Shaping a nanobody against a phosphonate transporter ATP-binding protein

Our starting design is a 112-residue nanobody set against a phosphonate ABC transporter ATP-binding protein from Bacteroidota. Every structure and every effect on binding here comes from computation, not experiment.

Target: MTKKTVIDIEKVDIFQGNSLVLKEVDYKLQTGAFNYLIGETGSGKSSFLRSLYADVPILKGKAIVTDYDLINIKDKDIPFLRRSIGIVFQDFQLLFDRNLEENLLFVMKATGWKDKYKMADKVAELLHKTGLKNKGYKMPYQLSGGEQQRLGIARALVNDPLLILADEPTGNLDP

Starting nanobody: EVQLVESGGGLVQAGGSLRLSCVASGITLDNGLNAWYRQPPGNERDWVATILGSMIDYADSVKGRFTVSRDNAKNTLYLQMNSLEPEDTATYYCWDYRGNIWGQGTLVTVSS

Predicted starting complex, target first:
């Protein structure tokens, strides 16, 4: 696998609403195995993560994420950017109104999958990869906390993303 | 204190449109897990749509007619309802995952 830069941020200001929360951010990340970007719950870190998938606009500087130029990105291209990024949400945010299989299917349906056989194969693959084999019928409340975390990871992997982002309550991000 | 306040309901003729708003205070909606539910008169609360990040799924009965969106700058969740039918008559509720919080609801009445 050829290494390449998946995040290249230079001199970017990050806002929460009208408030500047991070000034002149520089950050680079290369491809590899699955990568996590972890930060504490707070205005600056959350706003930075949301900027990476075009939920908060970046207005100046250089901001390339998974080969998309976020400064100049068009609305039509945003879905493709987002499919290249998997997200592990704070507190995992599992859909407690449906079973594990259906939690994975939610992502597939929301991102345009149509082939039921490929979807079923992918569900089985993801559950196996994350140590949840044969648990697709279970509801999230039947899982341990560690199993819930692994389902959140499995869900982030549905579209074979180039980048995985994790929004956790605590943690350190090294420059 | 965390609150969700729905608005935009009212009386509309079949085939019409309404846009519901849900303004959050005390929390930031961000990319979190939110949903719309509805309760027809005298019936149980039914799922309408769920949004998580940029991913959205709808109940089959509303797919193609209803659209969920979220404006993080305004901390507001929206439900755009088009091609309304009398069976869409219900009190509509927004929901946030962080404590199982519900709004007060907004009544939508669709007349024939």
């Amino acid at each position: 696998m050829t290494k390449k830069t998946v995040i290249d941020i230079e001199k970017v200001d990050i806002f929460q609403g009208n408030s500047l929360v991070l000034k002149e951010v520089d950050y680079k990340l290369q491809t590899g195995a699955f990568n996590y970007l972890i930060g504490e719950t707070g205005s600056g870190k959350s706003s930075f993560l949301r900027s990476l998938y075009a939920d908060v606009p970046i207005l100046k500087g250089k901001a390339i994420v998974t080969d998309y130029d976020l400064i100049n990105i068009k609305d039509k291209d945003i879905p493709f950017l987002r499919r290249s990024i998997g997200i592990v949400f704070q507190d995992f945010q599992l859909l407690f109104d449906r079973n594990l299989e259906e939690n994975l299917l939610f992502v597939m349906k929301a991102t345009g999958w149509k082939d039921k056989y490929k979807m079923a194969d992918k569900v089985a693959e993801l559950l196996h990869k994350t140590g949840l084999k044969n648990k697709g019928y279970k509801m999230p409340y039947q899982l341990s906390g560690g199993e819930q975390q692994r389902l959140g990871i499995a869900r982030a992997l549905v579209n074979d993303p180039l980048l995985i982002l994790a929004d956790e309550p605590t943690g350190n991000l090294d420059p | 204190e965390v609150q969700l306040v729905e608005s935009g309901g009212g009386l509309v003729q079949a085939g019409g449109s309404l846009r519901l708003s849900c303004v959050a205070s005390g929390i930031t909606l961000d990319n979190g897990l939110n949903a719309w539910y509805r309760q027809p008169p005298g019936n149980e609360r039914d799922w309408v749509a769920t949004i998580l990040g940029s991913m959205i799924d709808y109940a089959d009965s509303v797919k193609g007619r209803f659209t969920v969106s979220r404006d993080n700058a305004k901390n507001t969740l929206y439900l755009q309802m088009n091609s309304l039918e009398p069976e869409d008559t219900a009190t509509y509720y927004c929901w946030d995952y962080r404590g199982n919080i519900w709004g007060q609801g907004t009544l939508v009445t669709v007349s024939s």

Numbering runs sequentially along each chain, not by an antibody scheme. The binder's CDR1 loop lies along target Arg50, Tyr53, Asp55 and Gln93. CDR2 covers a hydrophobic patch formed by target Phe89 and the helix carrying Phe106, Val107 and Ala110, while CDR3 reaches Gln93 in a target loop. All substitutions are in the binder, and each mutant is built from and compared with the parent sequence, the best design so far.

Problem: Met55 lies against target Phe89, Phe106, Val107 and Ala110; Asp57 touches target Phe106 and forms a salt bridge with target Arg98. With Met55Ile and Asp57Phe, does the binder hold on any differently?

Solution: Yes, its predicted hold is far weaker, and no reliable pose emerges. Branched isoleucine may fit worse than flexible methionine, and phenylalanine cannot keep the salt bridge.

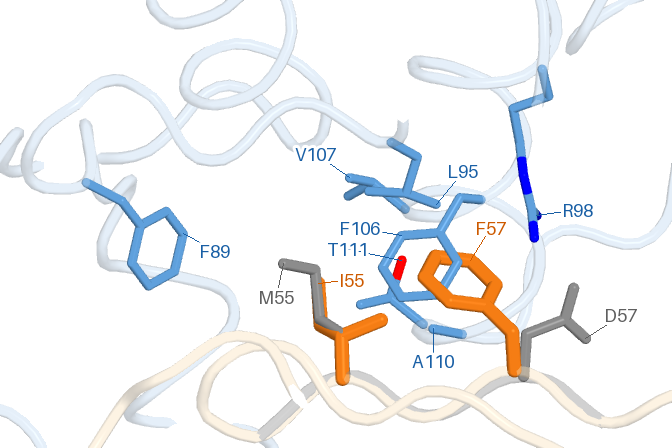
Met55Ile and Asp57Phe on the parent's pose near target Arg98 and Phe106, with old side chains gray, new ones orange and target residues blue. These views use one predicted model apiece and draw its polar contacts as dashes; the text counts only contacts that most of the models share.

Problem: Would Met55Phe with Asp57Phe, replacing the same hydrophobic contact and salt bridge, outcompete the parent sequence?

Solution: No, it is predicted to lose badly, without a dependable pose. Both mutants share Asp57Phe, so we cannot tell whether position 55 is to blame.

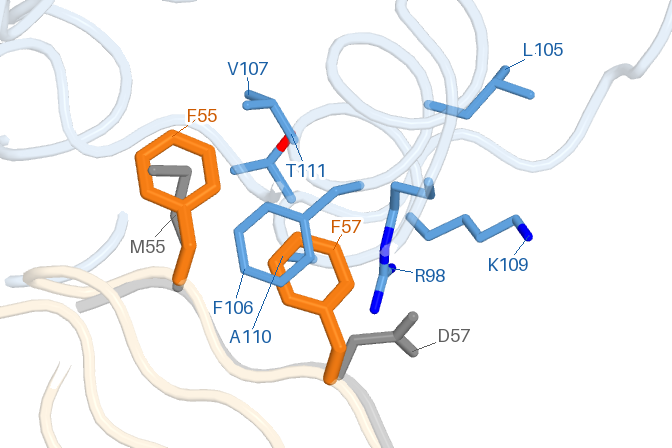
Met55Phe and Asp57Phe on the parent's pose near target Arg98, Phe106 and Ala110.

Problem: Thr28 makes no lasting contact, Leu52 nestles against target Phe89, Gln93 and Phe106, and Tyr97 rests on target Gln93. What do Thr28Leu, Leu52Tyr and Tyr97Gln do to binding?

Solution: They sharply weaken predicted binding and leave the pose uncertain. Tyrosine may crowd the space between the target's phenylalanines, and glutamine gives up an aromatic face.

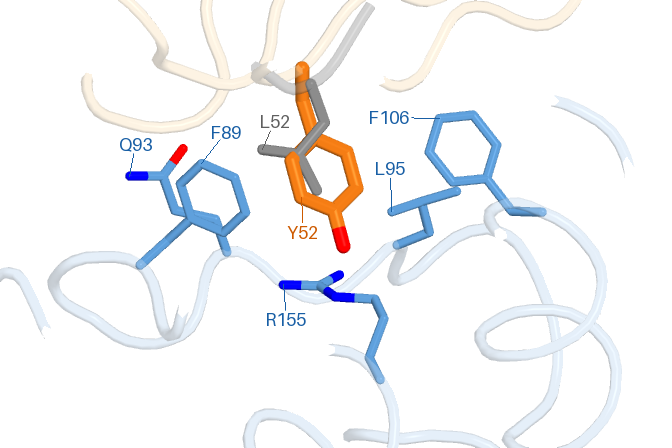
Leu52Tyr on the parent's pose near target Phe89, Gln93 and Phe106.

Problem: Gly32 only grazes target Gln93, and Ser54 leans on target Arg82. Predict the effect of Gly32Tyr and Ser54Gly on complex formation.

Solution: Complex formation is predicted to be favoured, and this mutant becomes the parent sequence. Tyr32 hydrogen-bonds to target Arg50 and Gln90 and lies against Gln93, while Gly54 hardly meets target Arg82. Tyrosine's reach may help, though glycine could also relax the CDR2 turn.

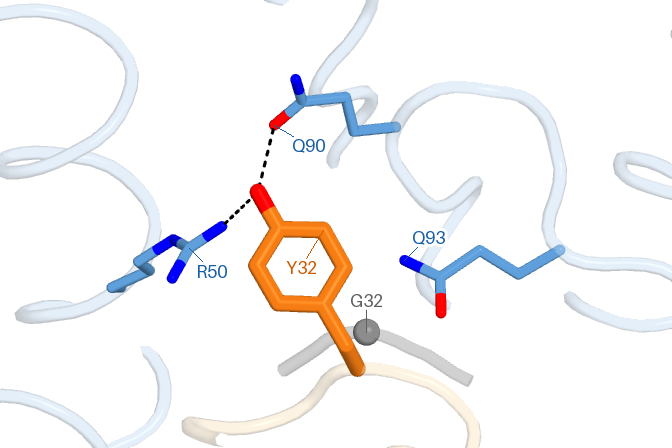
Gly32Tyr with target Arg50, Gln90 and Gln93.

Problem: Asp30 forms a salt bridge with target Arg50. Leu33 touches target Gln93 and Leu95, with a backbone hydrogen bond to Gln93. Tyr97 now contacts target Gln93 and Phe96 and hydrogen-bonds to the backbone of Asp91. Should we worry about Asp30Asn, Leu33Phe and Tyr97Asp?

Solution: Yes, binding is predicted to worsen greatly, with no trustworthy pose. Aspartate at 97 brings negative charge to an acidic target loop, one plausible cause alongside the lost salt bridge and added bulk at 33.

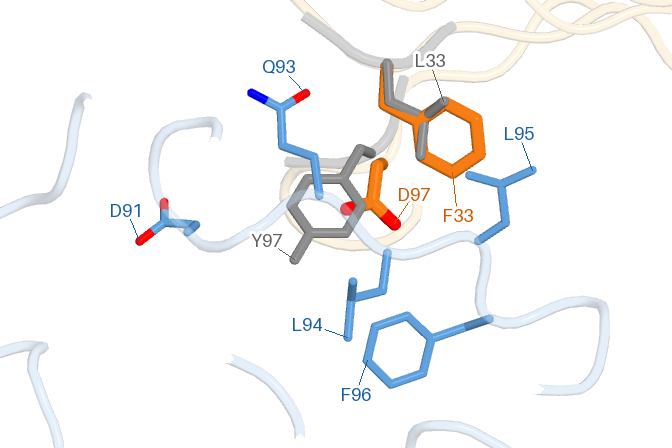
Leu33Phe and Tyr97Asp on the parent's pose near target Asp91, Gln93 and Leu95.

Problem: Asn31 now merely brushes target Tyr53, Asp55, Phe89 and Gln93. Leu33 sits against target Gln93 and Leu95, and binder Arg98 has no stable partner. Would Asn31Leu, Leu33Ser and Arg98Gln disrupt binding?

Solution: No, they enhance predicted binding, and all three carry forward. Leu31 settles against target Arg50 and Phe89, Ser33 keeps the backbone bond to target Gln93 and adds another hydrogen bond to it, and Gln98 meets target Asp91. Better matching of nonpolar and polar partners may explain the gain.

The neighbours shift too. Binder Thr50 gains target Leu95 and a hydrogen bond to target Arg98, and Leu52 trades target Gln93 for Arg155. Tyr32 loses its bond to target Gln90, and Met55 leaves target Phe89.

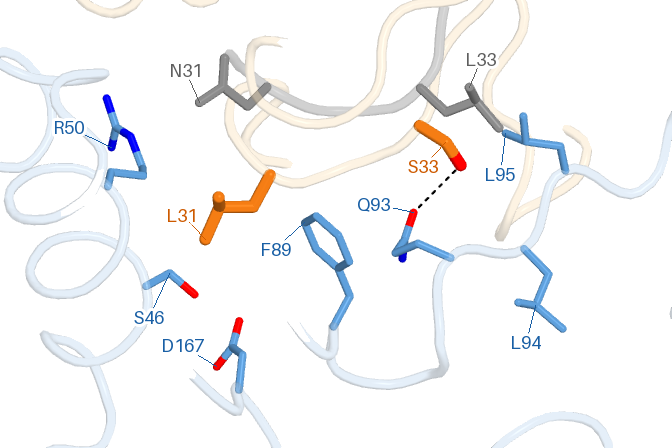
Asn31Leu and Leu33Ser with target Arg50, Phe89 and Gln93.

Problem: Leu52 touches target Phe89, Phe106 and Arg155. Tyr97 now lies against target Leu95 and Asp97, hydrogen-bonding to target Asp97 and Arg98. If we swap in Leu52Ala and Tyr97Phe, does the grip change?

Solution: Yes, the modelled grip is much poorer and the pose unresolved. Alanine probably leaves a cavity, and phenylalanine lacks tyrosine's hydrogen-bonding hydroxyl.

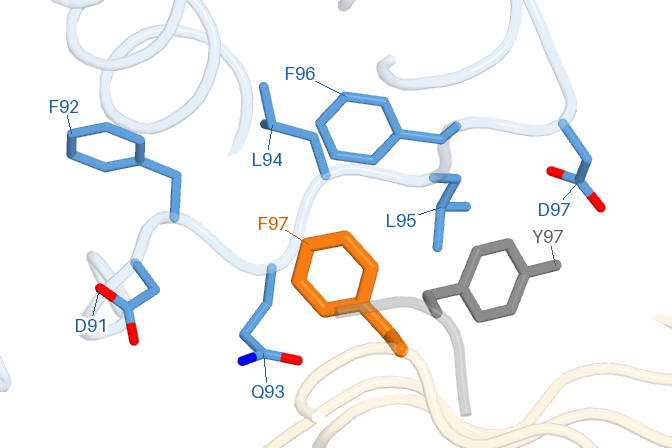
Tyr97Phe on the parent's pose near target Leu95, Phe96 and Asp97.

Problem: Ile51 scarcely reaches target Phe106, while Tyr97 bonds to target Asp97 and Arg98. Would Ile51Gly with Tyr97Phe outcompete the parent sequence?

Solution: No, it is expected to lose by a wide margin. Phe97 keeps target Leu95 but neither hydrogen bond; binder Trp95 loses target Asp97, and Gln98 loses target Asp91. The hydroxyl may anchor CDR3, although Gly51, still marginal to the interface, could loosen the nanobody's fold.

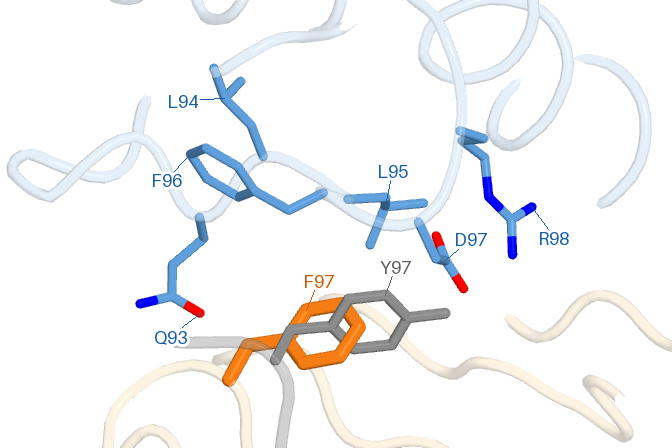
Tyr97Phe with target Leu95, Asp97 and Arg98.

Problem: Ser33 hydrogen-bonds to target Gln93, and Asp57 now rests against target Phe106 and Lys109. What do Ser33Tyr and Asp57Gln do to binding?

Solution: Predicted binding falls steeply, and no convincing pose remains. Tyrosine may be too large for serine's place, and glutamine removes a negative charge beside the target's lysine.

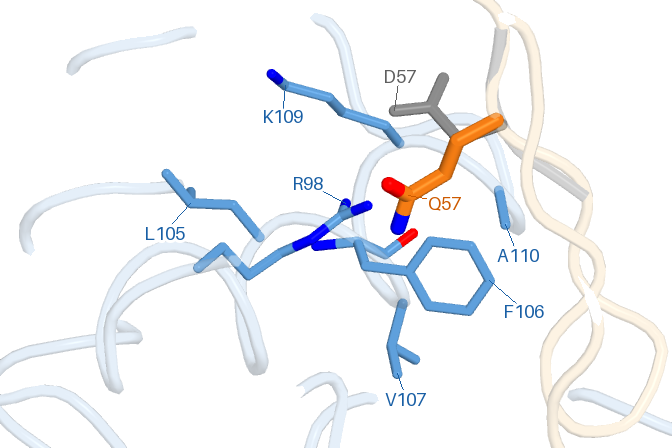
Asp57Gln on the parent's pose near target Arg98, Phe106 and Lys109.

Problem: Thr50 touches target Leu95 and Phe106, Asp57 adjoins target Lys109, and both Thr50 and Tyr97 bond to target Arg98. Predict how Thr50Glu, Asp57Pro and Tyr97Phe affect complex formation.

Solution: It is predicted to be strongly disfavoured, with the placement left in doubt. Besides removing the tyrosine hydroxyl, this mutant puts charge beside nonpolar residues and introduces a proline that may distort the backbone.

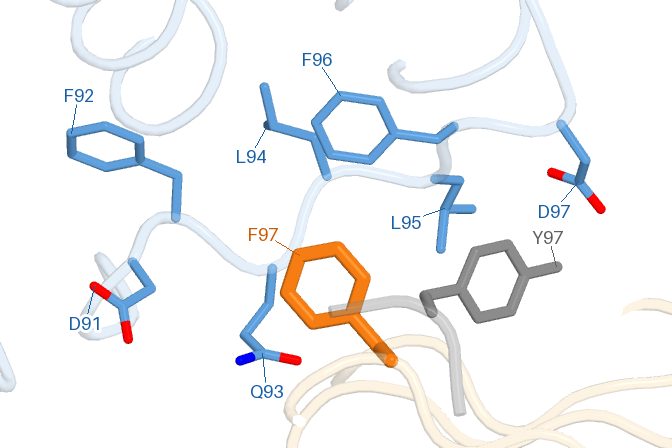
Tyr97Phe on the parent's pose near target Gln93, Leu95 and Asp97.

Problem: Asp30 pairs with target Arg50, and Ser33 bonds to target Gln93. Should we be concerned about Asp30Gly with Ser33Leu?

Solution: Yes, predicted binding is far worse, and the pose is unsettled. Both a salt bridge and a hydroxyl are removed. Leucine occupied position 33 in earlier parents, so any misfit would depend on its new surroundings.

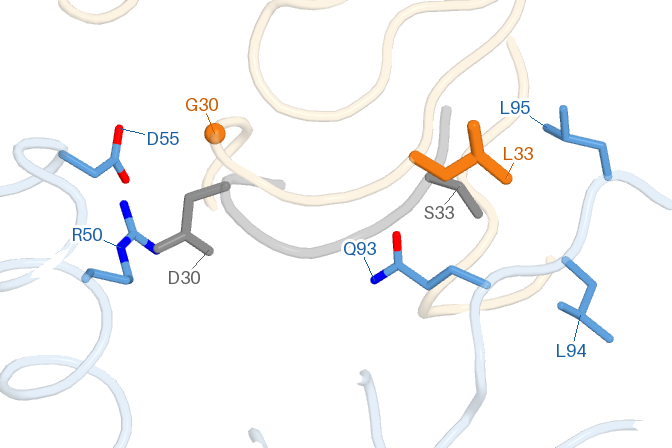
Ser33Leu and Asp30Gly on the parent's pose near target Arg50 and Gln93.

Problem: Asp30 has its salt bridge to target Arg50, and Tyr32 now contacts only target Gln93. Would Asp30Gly and Tyr32Gly disrupt binding?

Solution: No, modelled binding improves, and this becomes the parent sequence. Gly30 has no persistent contact and Gly32 just skims target Gln93, so these contacts do not explain the gain. Perhaps a freer loop seats Leu31 better, since it now also reaches target Tyr53 and Asp55. The salt bridge appears dispensable here, which casts suspicion on Ser33Leu in the previous mutant.

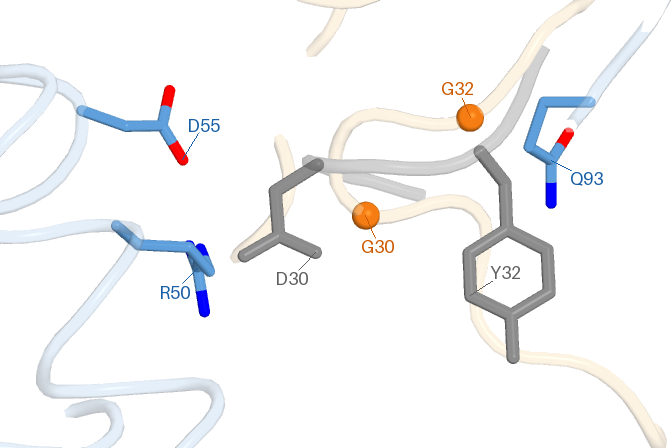
Asp30Gly and Tyr32Gly with target Arg50, Asp55 and Gln93.

Problem: Leu31 contacts target Arg50, Tyr53, Asp55 and Phe89; Asp57 meets target Phe106 and Lys109; Gln98 touches target Asp91. With Leu31Gly, Asp57Tyr and Gln98Leu, does the binder hold on differently?

Solution: Yes, it is predicted to lose much of its hold, and no firm pose is found. Glycine likely empties leucine's niche, while the other substitutions put greasier groups beside target charges.

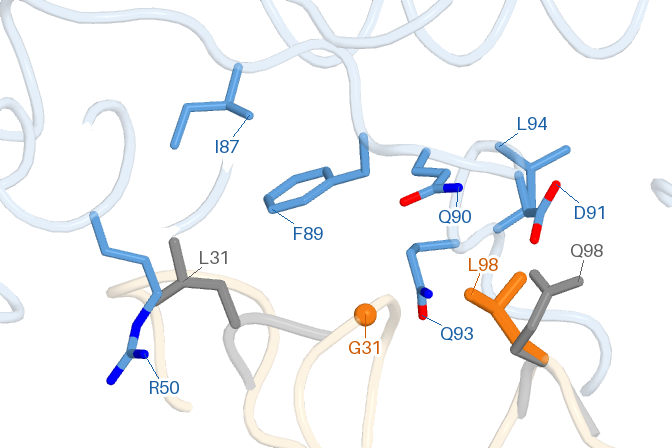
Gln98Leu and Leu31Gly on the parent's pose near target Arg50, Phe89 and Asp91.

Problem: Leu31 sits by target Arg50 and Phe89, Met55 covers target Phe106, Val107, Ala110 and Thr111, and Tyr97 bonds to target Asp97 and Arg98. Would Leu31Trp, Met55Glu and Tyr97Trp outcompete the parent sequence?

Solution: No, the mutant is predicted to fall far behind, without a credible pose. Glutamate probably suits the nonpolar helix face poorly, and either tryptophan may be too bulky.

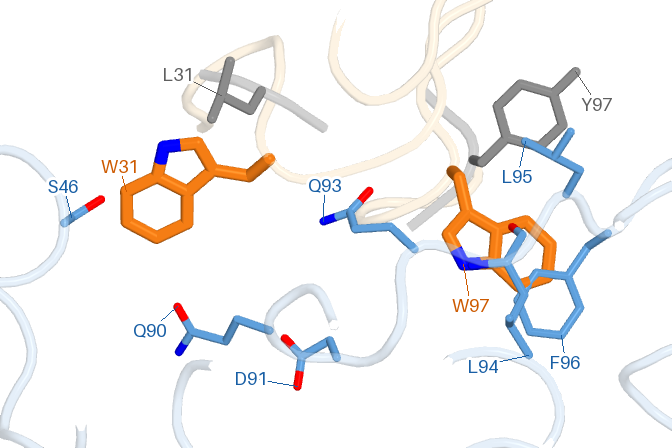
Leu31Trp and Tyr97Trp on the parent's pose near target Gln90, Gln93 and Leu95.

Problem: Thr50 and Tyr97 both touch target Leu95 and bond to target Arg98, while Ile56 lies at the fringe of target Phe106 and Ala110. What do Thr50Ile, Ile56Leu and Tyr97Trp do to binding?

Solution: They weaken predicted binding greatly. Ile50 makes only glancing contacts, Leu56 stays peripheral, and Trp97 moves to target Gln93. Binder Ser33 and Tyr37 each lose a hydrogen bond, and Leu52 leaves target Arg155. Binder Asp57 and Arg70 gain salt bridges to target Arg98 and Asp55 respectively, and Gly54's backbone bonds to target Arg82. These gains apparently cannot repay the loss of the hydroxyl network at 50 and 97.

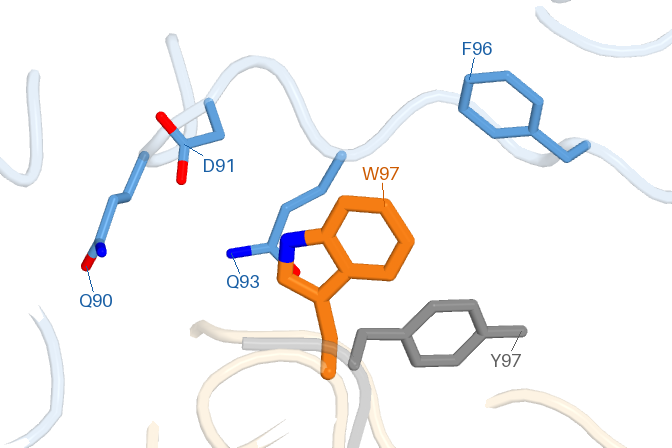
Tyr97Trp, with the parent laid onto the mutant's pose, near target Asp91, Gln93 and Phe96.

The best design overall carries Asp30Gly, Asn31Leu, Leu33Ser, Ser54Gly and Arg98Gln, with position 32 back to glycine. It is predicted to bind far better than the start, through a confidently modelled interface.

Final nanobody: EVQLVESGGGLVQAGGSLRLSCVASGITLGLGSNAWYRQPPGNERDWVATILGGMIDYADSVKGRFTVSRDNAKNTLYLQMNSLEPEDTATYYCWDYQGNIWGQGTLVTVSS

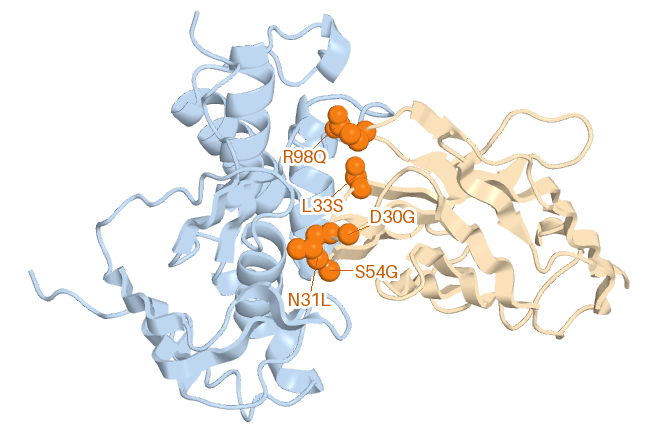
The whole final complex, target pale blue and binder pale orange, with side chains that differ from the start as orange spheres.

What does this target want? Substitutions always came in groups, so individual preferences remain inferences. The predictions favour medium-sized nonpolar side chains on its hydrophobic surfaces: binder Leu31 by target Tyr53 and Phe89, Leu52 between target Phe89 and Phe106, and Met55 along the helix from Phe106 to Thr111.

Along the target's loop they favour polar partners: small Ser33 for target Gln93, Thr50 and Tyr97 for target Arg98, Tyr97 and framework Tyr37 for target Asp97, and Gln98 beside target Asp91. Binder Asp57 offers a negative charge near target Lys109, and glycine is accommodated at 30, 32 and 54.

They argue against replacing Tyr97 or Asp57, putting aromatic bulk at 33, greatly resizing 31 or 52, and placing charge at 50 or 55. Extra salt bridges alone do not ensure better predicted binding.